# Reading an antibody interface with FlgN

The starting design is an antibody variable fragment modelled against helices of the flagellar protein FlgN from Ectobacillus. Every structure and every change in binding described here is a computed prediction, not a measurement.

Target: MYERFISCMKSIGSTYKEITSVGNQVHMLLIEKKVKDMQPLQMQVMKLLEELQQKEAEIASLLPSGSVEEVMLTSSEREYVEALVAEIRREEQNARQVLKRNQYALQLQISITENIVDCISDMHMEQHHNSQLFVNELL

Starting design: VH: EVQLVESGGGLVQPGGSLRLSCAASGYSLRYYATNWVRQAPGKGLEWMGWIFEFFSFTIYADSVKGRFTFSLDTSKSTAYLQMNSLRAEDTAVYYCARATAYLYLDYWGQGTLVTVSS VL: DIQMTQSPSSLSASVGDRVTITCKASQNIYSYLAWYQQKPGKAPKALIYSASTLQSGVPYRFSGSGSGTDFTLTISSLQPEDFATYYCQQTLTSPWTFGQGTKVEIK

Modelled complex:
């Protein structure tokens, strides 16, 4: 029970770390404008999220009420579990932030391209009033 | 098995409000984006936006921004579409659909009809 | 926004015919393209994602090709159950715009 619980929690933590690592690789590809190479990494993120869902379902089966008190822990085991939970929560937040950043960066790149096209169209109509470029994603 | 079921459609007056539900089963809403897509009678598909709890990310199409709100209740495995200030042009079949990360809409609900008429 | 233009808007074909539908993006979407089939009165169903990857359970007579801005859905031997409207969709960035649709009618 305890060993299975700990092994599963460590696996969840490792999965979040891997999502963060893959997400950072996607970010570098966005910077380098190698969008073609992003898609296999995004598919890898999808697979990692599916694995995470399965592992969290396993934890839920071990903790029907969602409380670590259901695992009869010693004081040292409780301290270890609490530290592990805190680490997992930090890793989850890191993974979420990296993926969110990547989504904004991609959307911004596309929006900038559209604004350039609009400016060219305005110049063709000989309207030399400055059209304000607006990047909706920055708001 | 993955399944999505929309409900809450019906007849509503212009200027009125309506809330649609999308009950999801066979997966967790936390790890997939929920998209809303509508189809006016005899017309094509219109993407309305998506909500993704894991990314903390909600995007609305311009046509519904400010009038429609997406939300989730993950404990009930249900997504919601709140529609306010409804207009005749909002008459459509409304679908919810699951996105596989950045790739496509792999599962769709059956749709629910919203009719906005005096 | 990325515009998606399908052609033709409709076509009629006989059972056994090879059918080709095209989809053009207003800018490079690499391979971030999906194809959907919608039968009258039904929800859409995914056929192809990532431009050329067949969804599980979809008959092998369906195939997708293309990258960049020009994409093609092919039905190698049209069957009576393939009467439907077909939509492409770009999934590179929001909004995830759909094409206008192509209605396929069986003669």
């Amino acid at each position: 029970m305890y060993e299975r619980f700990i092994s599963c929690m460590k696996s969840i933590g490792s999965t979040y770390k891997e999502i963060t690592s893959v997400g950072n690789q996607v970010h570098m590809l966005l910077i380098e404008k190698k969008v073609k190479d992003m898609q296999p990494l995004q598919m890898q993120v999808m697979k990692l999220l599916e694995e995470l869902q399965q592992k969290e379902a396993e934890i839920a089966s071990l903790l029907p009420s969602g409380s670590v008190e259901e695992v009869m822990l010693t004081s040292s085991e409780r301290e270890y579990v609490e530290a592990l939970v805190a680490e997992i929560r930090r890793e989850e937040q890191n993974a979420r932030q990296v993926l969110k950043r990547n989504q904004y960066a991609l959307q911004l790149q596309i929006s900038i391209t559209e604004n350039i096209v609009d400016c060219i169209s305005d110049m063709h109509m000989e309207q030399h009033h400055n059209s304000q470029l607006f990047v909706n994603e920055l708001l | 098995e993955v399944q999505l079921v929309e409900s809450g459609g019906g007849l509503v007056q212009p200027g009125g409000s309506l809330r649609l539900s999308c009950a999801a089963s066979g997966y967790s809403l936390r790890y997939y984006a929920t998209n809303w897509v509508r189809q006016a009678p005899g017309k094509g598909l219109e993407w309305m936006g998506w909500i993704f709890e894991f990314f903390s990310f909600t995007i609305y199409a311009d046509s519904v921004k400010g009038r429609f709100t997406f939300s989730l209740d993950t404990s009930k495995s249900t997504a919601y579409l709140q529609m306010n200030s409804l207009r005749a042009e909002d008459t459509a079949v409304y679908y919810c659909a699951r996105a596989t990360a950045y790739l496509y809409l792999d599962y769709w609900g059956q749709g629910t009809l919203v009719t906005v008429s005096s | 926004d990325i515009q998606m233009t399908q052609s033709p808007s409709s076509l009629s074909a006989s059972v056994g015919d090879r059918v080709t539908i095209t989809c053009k993006a207003s800018q490079n979407i690499y391979s971030y393209l999906a194809w959907y089939q919608q039968k009258p009165g039904k929800a859409p169903k995914a056929l192809i994602y990532s431009a050329s990857t067949l969804q599980s359970g979809v008959p092998y007579r369906f195939s997708g090709s293309g990258s960049g801005t020009d994409f093609t859905l092919t039905i190698s031997s049209l069957q009576p159950e393939d009467f439907a409207t077909y939509y492409c969709q770009q999934t590179l960035t929001s909004p995830w715009t759909f094409g206008q649709g192509t209605k396929v009618e069986i003669k």

Residues are numbered sequentially along each chain, without an antibody numbering scheme. The heavy chain's first two loops lie over target Leu49, Gln53, Arg96 and Leu99, and its third reaches target Gln42, Met43 and Met46. The light chain meets the target around Gln39 and Ile110. Each variant is compared with the parent sequence, the best design so far.

## 1. Light-chain Ser94→Arg

This third-loop serine only grazes target Gln107. Would arginine make a stronger or a weaker candidate? Weaker, the prediction suggests.

Arginine finds no steady partner and the antibody shifts. Light-chain Tyr32 gains target Met43, but heavy-chain Ser28 stops packing on target Gln53. The long, charged side chain may be hard to accommodate here.

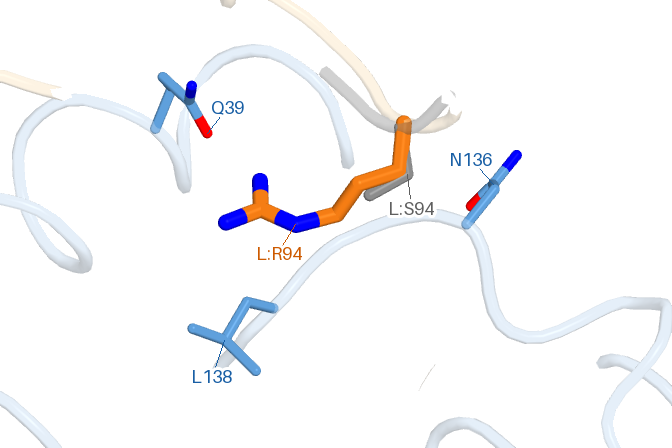
Light-chain Ser94→Arg near target Gln39, Asn136 and Leu138, with the old binder laid onto the new pose (old side chain gray, new orange, target blue). Throughout, dashed lines are the polar contacts of just the one model drawn; the discussion ignores those that don't recur across predictions.

## 2. Light-chain Tyr30→Trp

This first-loop tyrosine rests on target Val35 and Lys36. How should we characterise binding with tryptophan? It is predicted to be impaired.

Tryptophan keeps Lys36 but loses Val35, so the larger ring apparently fits this patch less well.

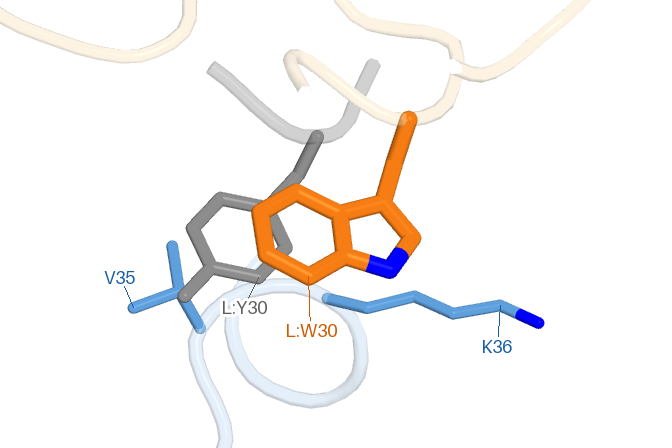
Light-chain Tyr30→Trp beside target Val35 and Lys36.

## 3. Light-chain Ser50→His

Ser50, in the second loop, hydrogen-bonds to target Gln39. Could histidine weaken the interaction? Yes, it likely weakens it greatly.

No reliable pose emerges. Histidine can form hydrogen bonds too, but its ring may crowd a spot suited to a small hydroxyl.

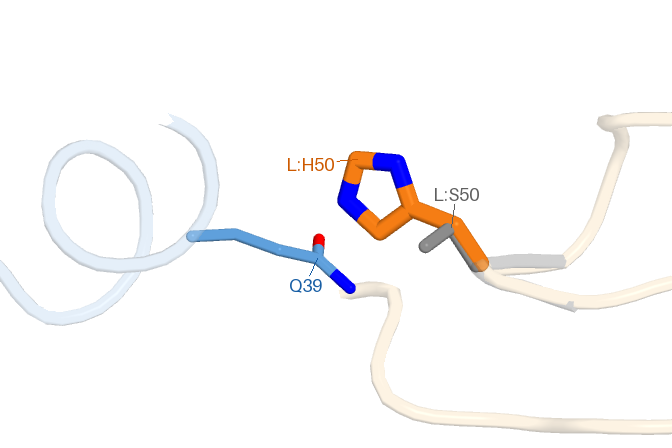
Light-chain Ser50→His beside target Gln39, laid onto the parent's pose.

## 4. Heavy-chain Glu53→Asp with light-chain Tyr30→Arg and Tyr32→Glu

Glu53 forms a salt bridge and a backbone hydrogen bond with target Arg96. Tyr30 covers target Val35 and Lys36, while Tyr32 packs against and hydrogen-bonds to target Gln39 and Gln42. Keep, cut, or indifferent? Cut; predicted binding worsens sharply.

The complex cannot be placed with confidence. Shortening the acid and trading two rings for charges could each cost contacts, but their effects cannot be separated.

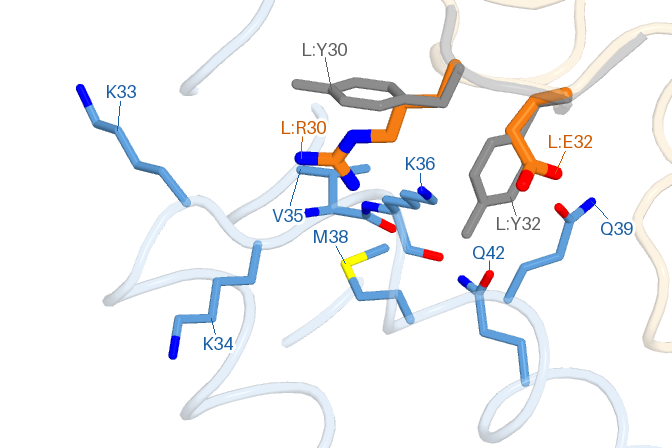
Light-chain Tyr32→Glu and Tyr30→Arg near target Val35, Lys36, Gln39 and Gln42, laid onto the parent's pose.

## 5. Heavy-chain Ser28→Arg, Arg30→Tyr and Tyr31→Ser

In the first loop, Ser28 touches target Gln53, and Arg30 forms salt bridges with target Glu56 and Glu92. Tyr31 packs on target Leu49, Leu52, Gln53 and Glu56. Do these mutations undermine what the parent does well? Yes, severely, by the prediction.

The modelled pose becomes uncertain. Removing the salt bridges and a broadly packed ring together is a plausible cause, though no single mutation can be blamed.

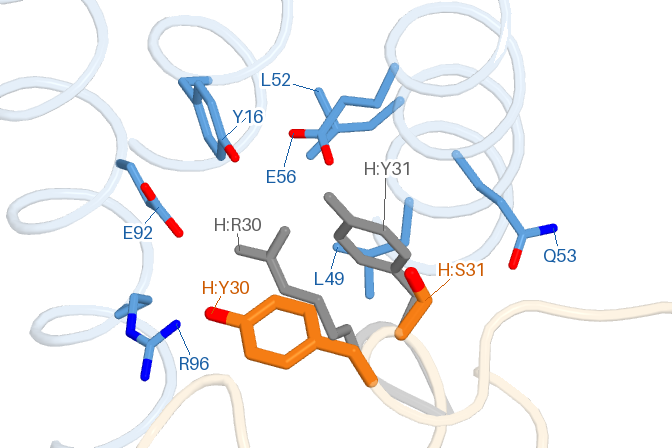
Heavy-chain Tyr31→Ser and Arg30→Tyr near target Leu49, Gln53, Glu56 and Glu92, laid onto the parent's pose.

## 6. Heavy-chain Phe54→Glu

This second-loop ring nestles among target Tyr16, Leu49, Arg96 and Leu99. How does glutamate alter the interaction? It is expected to diminish it greatly.

No dependable pose is found. Even with Arg96 nearby, burying a charge among largely hydrophobic neighbours is probably too costly.

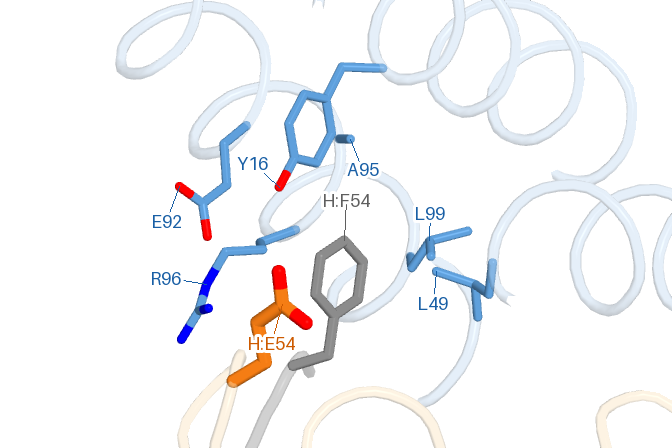
Heavy-chain Phe54→Glu among target Tyr16, Leu49, Arg96 and Leu99, laid onto the parent's pose.

## 7. Heavy-chain Tyr102→His

Tyr102, in the third loop, packs on target Gln42 and Gln103. Is the histidine variant a stronger or a weaker candidate? Much weaker, it seems from the prediction.

Its placement is too uncertain to read contacts from. A more polar ring may suit this site poorly.

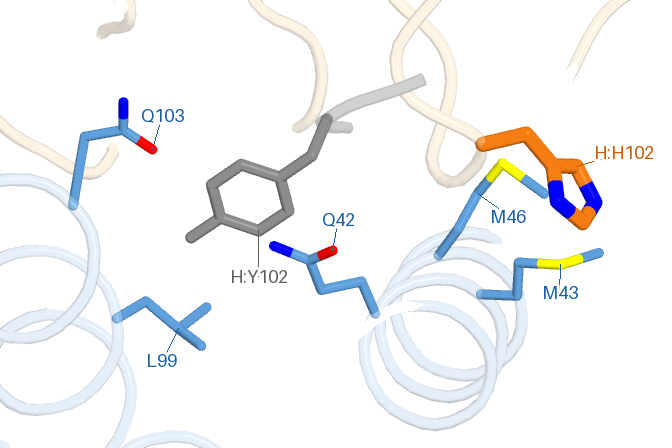
Heavy-chain Tyr102→His near target Gln42 and Gln103, laid onto the parent's pose.

## 8. Light-chain Thr93→Val

This third-loop threonine leans on target Ile110. How would we describe binding with valine? Improved, in the model, and this variant becomes the parent sequence.

Valine packs on both Ile110 and Gln107 of the target, and light-chain Ser94 gains a backbone hydrogen bond to Gln107. Replacing a hydroxyl with a methyl keeps the shape and probably suits the nonpolar isoleucine better.

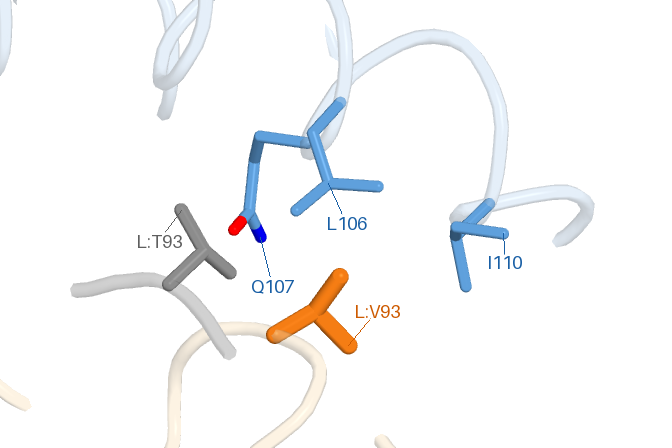
Light-chain Thr93→Val beside target Leu106, Gln107 and Ile110.

## 9. Heavy-chain Trp50→Leu

This second-loop tryptophan just brushes target Gln103. Could leucine weaken the interaction? Yes, it is predicted to.

Leucine makes no lasting target contact. Heavy-chain Tyr102 loses target Gln42, although new hydrogen bonds reach target Arg96 and Gln107. The large ring may support neighbouring loops more than it grips the target.

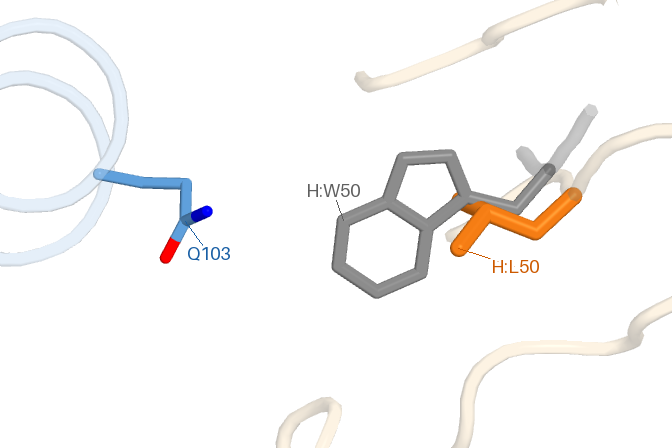
Heavy-chain Trp50→Leu near target Gln103.

## 10. Heavy-chain Ser28→Thr

Ser28 packs on target Gln53 and hydrogen-bonds to it through the backbone. What is the call on threonine: keep, cut, or indifferent? Cut; computed binding worsens.

Threonine adds a hydrogen bond to Gln53, and others appear elsewhere. However, heavy-chain Tyr32 loses its hydrogen bond to target Glu50, and heavy-chain Glu53 its salt bridge with target Arg96. Those losses may outweigh the gains.

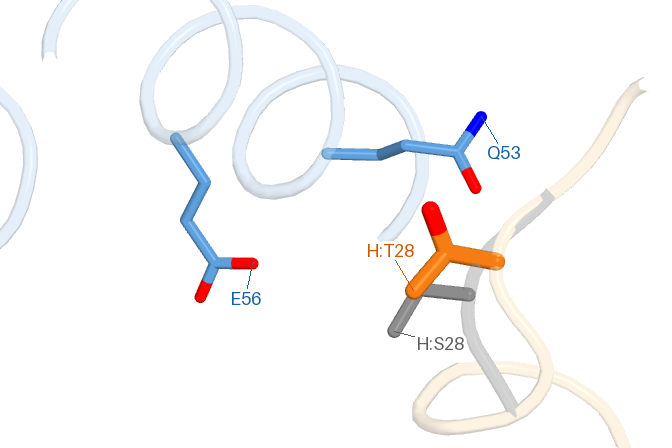
Heavy-chain Ser28→Thr near target Gln53 and Glu56.

## 11. Heavy-chain Phe54→Trp

Phe54 fills the pocket of target Tyr16, Leu49, Arg96 and Leu99, with a backbone hydrogen bond to Arg96. Does tryptophan undermine that fit? Yes, predicted binding falls.

Tryptophan keeps those neighbours and reaches target Glu92, but the hydrogen bond disappears and the pose shifts. New packing forms while contacts with target Gln53 and Met46 are lost. Taken with the glutamate result, this suggests a pocket that selects for both nonpolar character and size.

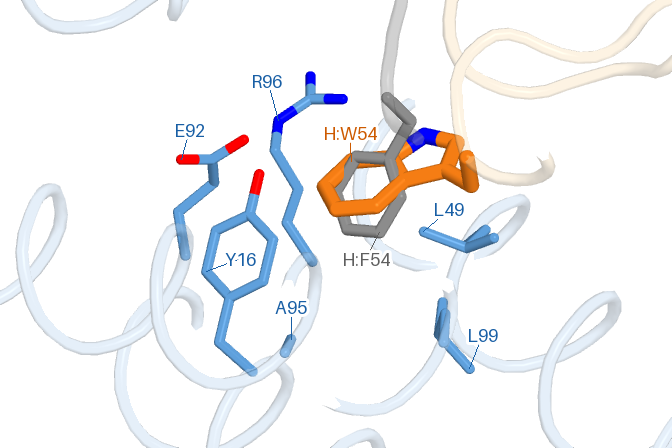
Heavy-chain Phe54→Trp among target Tyr16, Leu49, Glu92, Arg96 and Leu99.

## 12. Heavy-chain Leu103→Tyr

This third-loop leucine lies against target Met43. What does tyrosine do to the interaction? The modelled interaction is diminished.

The ring packs on target Gln42 instead, apparently a poor exchange for the hydrophobic pairing of leucine and methionine.

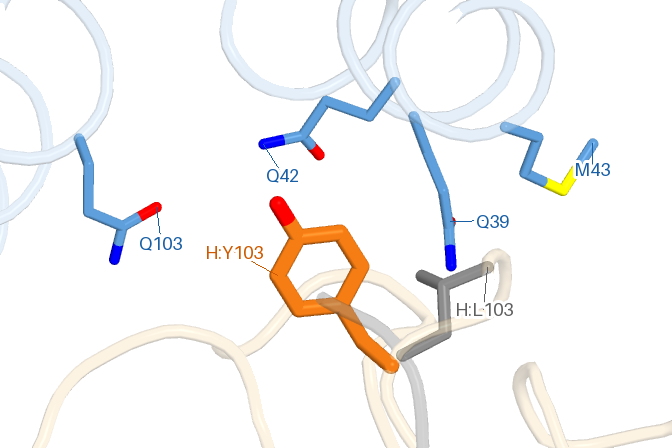
Heavy-chain Leu103→Tyr near target Gln42 and Met43.

## 13. Heavy-chain Tyr102→Ile

In the current parent, Tyr102 packs on target Gln42. Would isoleucine make a stronger or a weaker candidate? Neither; predicted binding seems equivalent, and the parent stays.

Isoleucine only skims target Gln42 and Gln103. Since histidine fares so much worse, nonpolar bulk may matter more than a ring, though the contacts alone do not explain the difference.

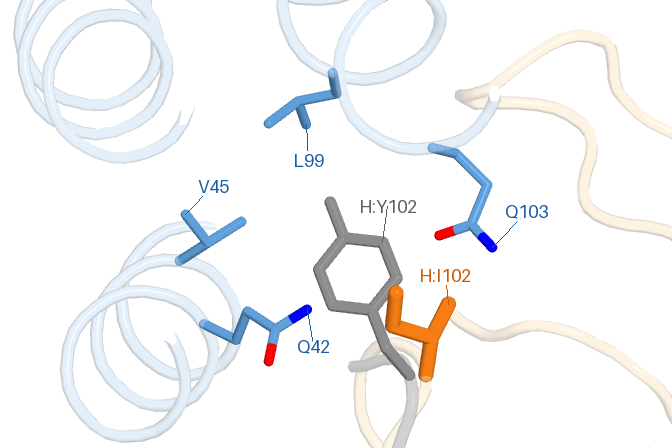
Heavy-chain Tyr102→Ile near target Gln42 and Gln103.

## 14. Light-chain Leu92→Val

This third-loop leucine packs on target Ile110. How should we characterise binding with valine? Badly impaired, according to the prediction.

The antibody shifts, and valine ends up against target Gln39. Despite some new packing, the heavy chain loses packing on target Gln53 and hydrogen bonds to target Glu50 and Arg96. Leucine's extra reach may help hold the whole pose in place.

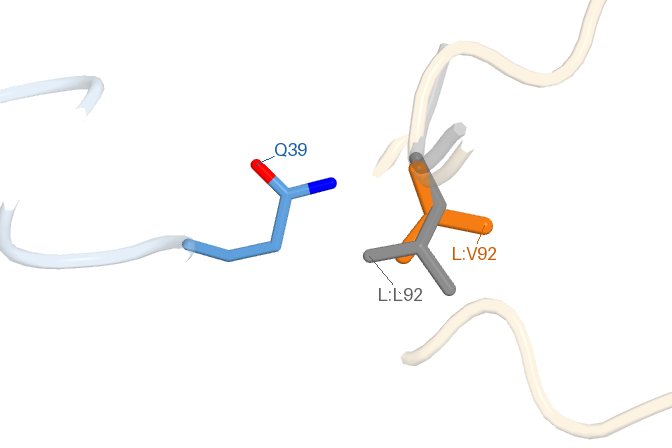
Light-chain Leu92→Val near target Gln39, with the old binder laid onto the new pose.

## 15. Light-chain Tyr49→Phe

This framework tyrosine touches target Met43. Could phenylalanine weaken the interaction? Unlikely; predicted binding stays similar, and the parent is retained.

The ring still packs on Met43, so the hydroxyl appears dispensable.

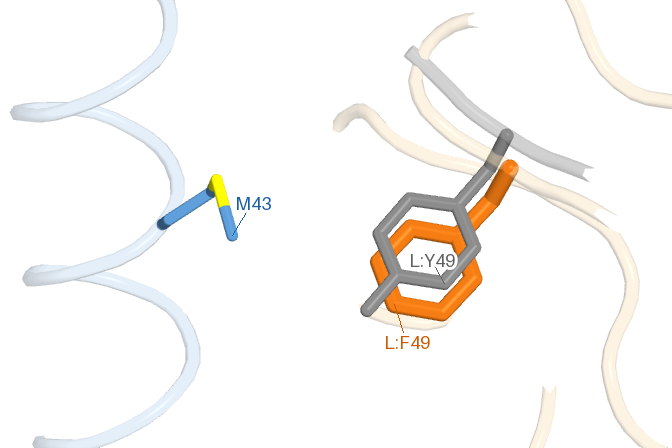
Light-chain Tyr49→Phe beside target Met43.

## 16. Heavy-chain Ala33→Tyr, Phe57→Met and Ala101→Tyr

These mutations span all three loops. Ala33 has no steady target contact, Phe57 packs on target Gln103, and Ala101 scarcely reaches target Met46. Keep, cut, or indifferent? Keep; predicted binding improves, and all three enter the parent sequence.

Tyr33 hydrogen-bonds to target Gln103, Met57 lies along target Lys100, Gln103 and Tyr104, and Tyr101 covers target Gln42, Val45, Met46 and Leu49. Heavy-chain Tyr102 gains target Gln39 and Met43, while heavy-chain Leu103 loses Met43 and heavy-chain Tyr32 loses its bond to target Glu50. Filling unused space probably helps, but the credit belongs to the set.

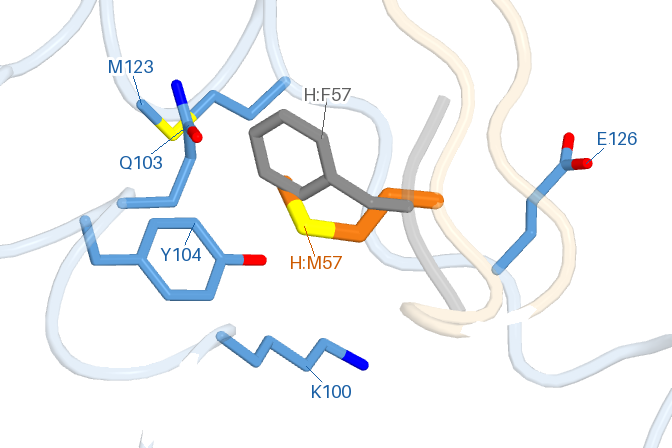
Heavy-chain Phe57→Met beside target Lys100, Gln103 and Tyr104.

## 17. Heavy-chain Phe55→Leu

This second-loop phenylalanine rests on target Leu99. Does leucine undermine what the parent does well? No, it is predicted to build on it, and the mutation is kept.

Leucine retains Leu99, and heavy-chain Tyr101 now reaches that residue too. The smaller side chain may leave room for both to pack.

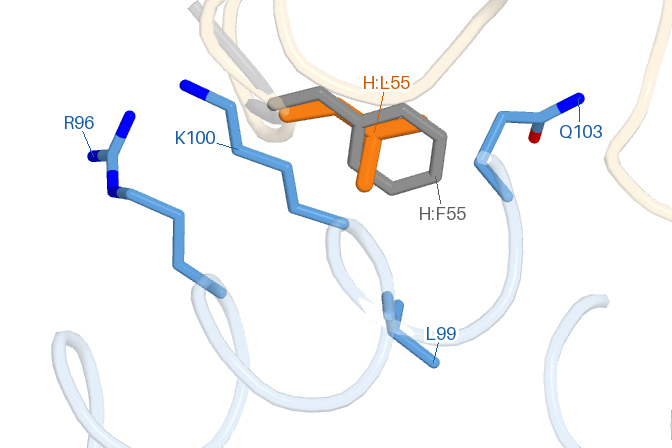
Heavy-chain Phe55→Leu near target Arg96, Leu99, Lys100 and Gln103.

## What the predictions favor

The best design carries light-chain Thr93→Val and heavy-chain Ala33→Tyr, Phe55→Leu, Phe57→Met and Ala101→Tyr. Its interface is modelled with confidence, and its predicted binding is far better than the start's.

Final design: VH: EVQLVESGGGLVQPGGSLRLSCAASGYSLRYYYTNWVRQAPGKGLEWMGWIFEFLSMTIYADSVKGRFTFSLDTSKSTAYLQMNSLRAEDTAVYYCARATYYLYLDYWGQGTLVTVSS VL: DIQMTQSPSSLSASVGDRVTITCKASQNIYSYLAWYQQKPGKAPKALIYSASTLQSGVPYRFSGSGSGTDFTLTISSLQPEDFATYYCQQTLVSPWTFGQGTKVEIK

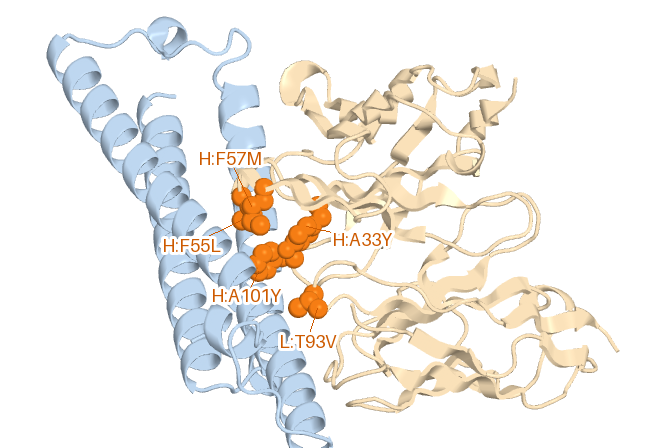
The whole final complex, with the target pale blue, the binder pale orange and the changed side chains as orange spheres.

The predictions favor well-fitted nonpolar packing around target Leu49 and Leu99. On the heavy chain, that means phenylalanine at 54 and leucine at 55, with Tyr101, Tyr33 and Met57 supported as a group. On the light chain, Leu92 and Val93 suit target Ile110, and Tyr30 suits target Val35 and Lys36.

Polar contacts frame this packing. Heavy-chain Arg30 pairs with target Glu56 and Glu92, heavy-chain Tyr31 bonds to Glu56, and light-chain Tyr32 to target Gln42, although these positions are varied only in combinations. Serine is preferred over the replacements tried at heavy-chain 28 and light-chain 50 and 94. There is some latitude for isoleucine at heavy-chain 102, tested before the neighbouring Tyr101 is added, and for phenylalanine at light-chain 49.

The predictions disfavor charge or extra bulk at heavy-chain 54, histidine at heavy-chain 102, tyrosine at heavy-chain 103, tryptophan at light-chain 30, and shrinking heavy-chain Trp50 or light-chain Leu92. On this target, a new contact seems of little value when it unsettles the pose that supports the others.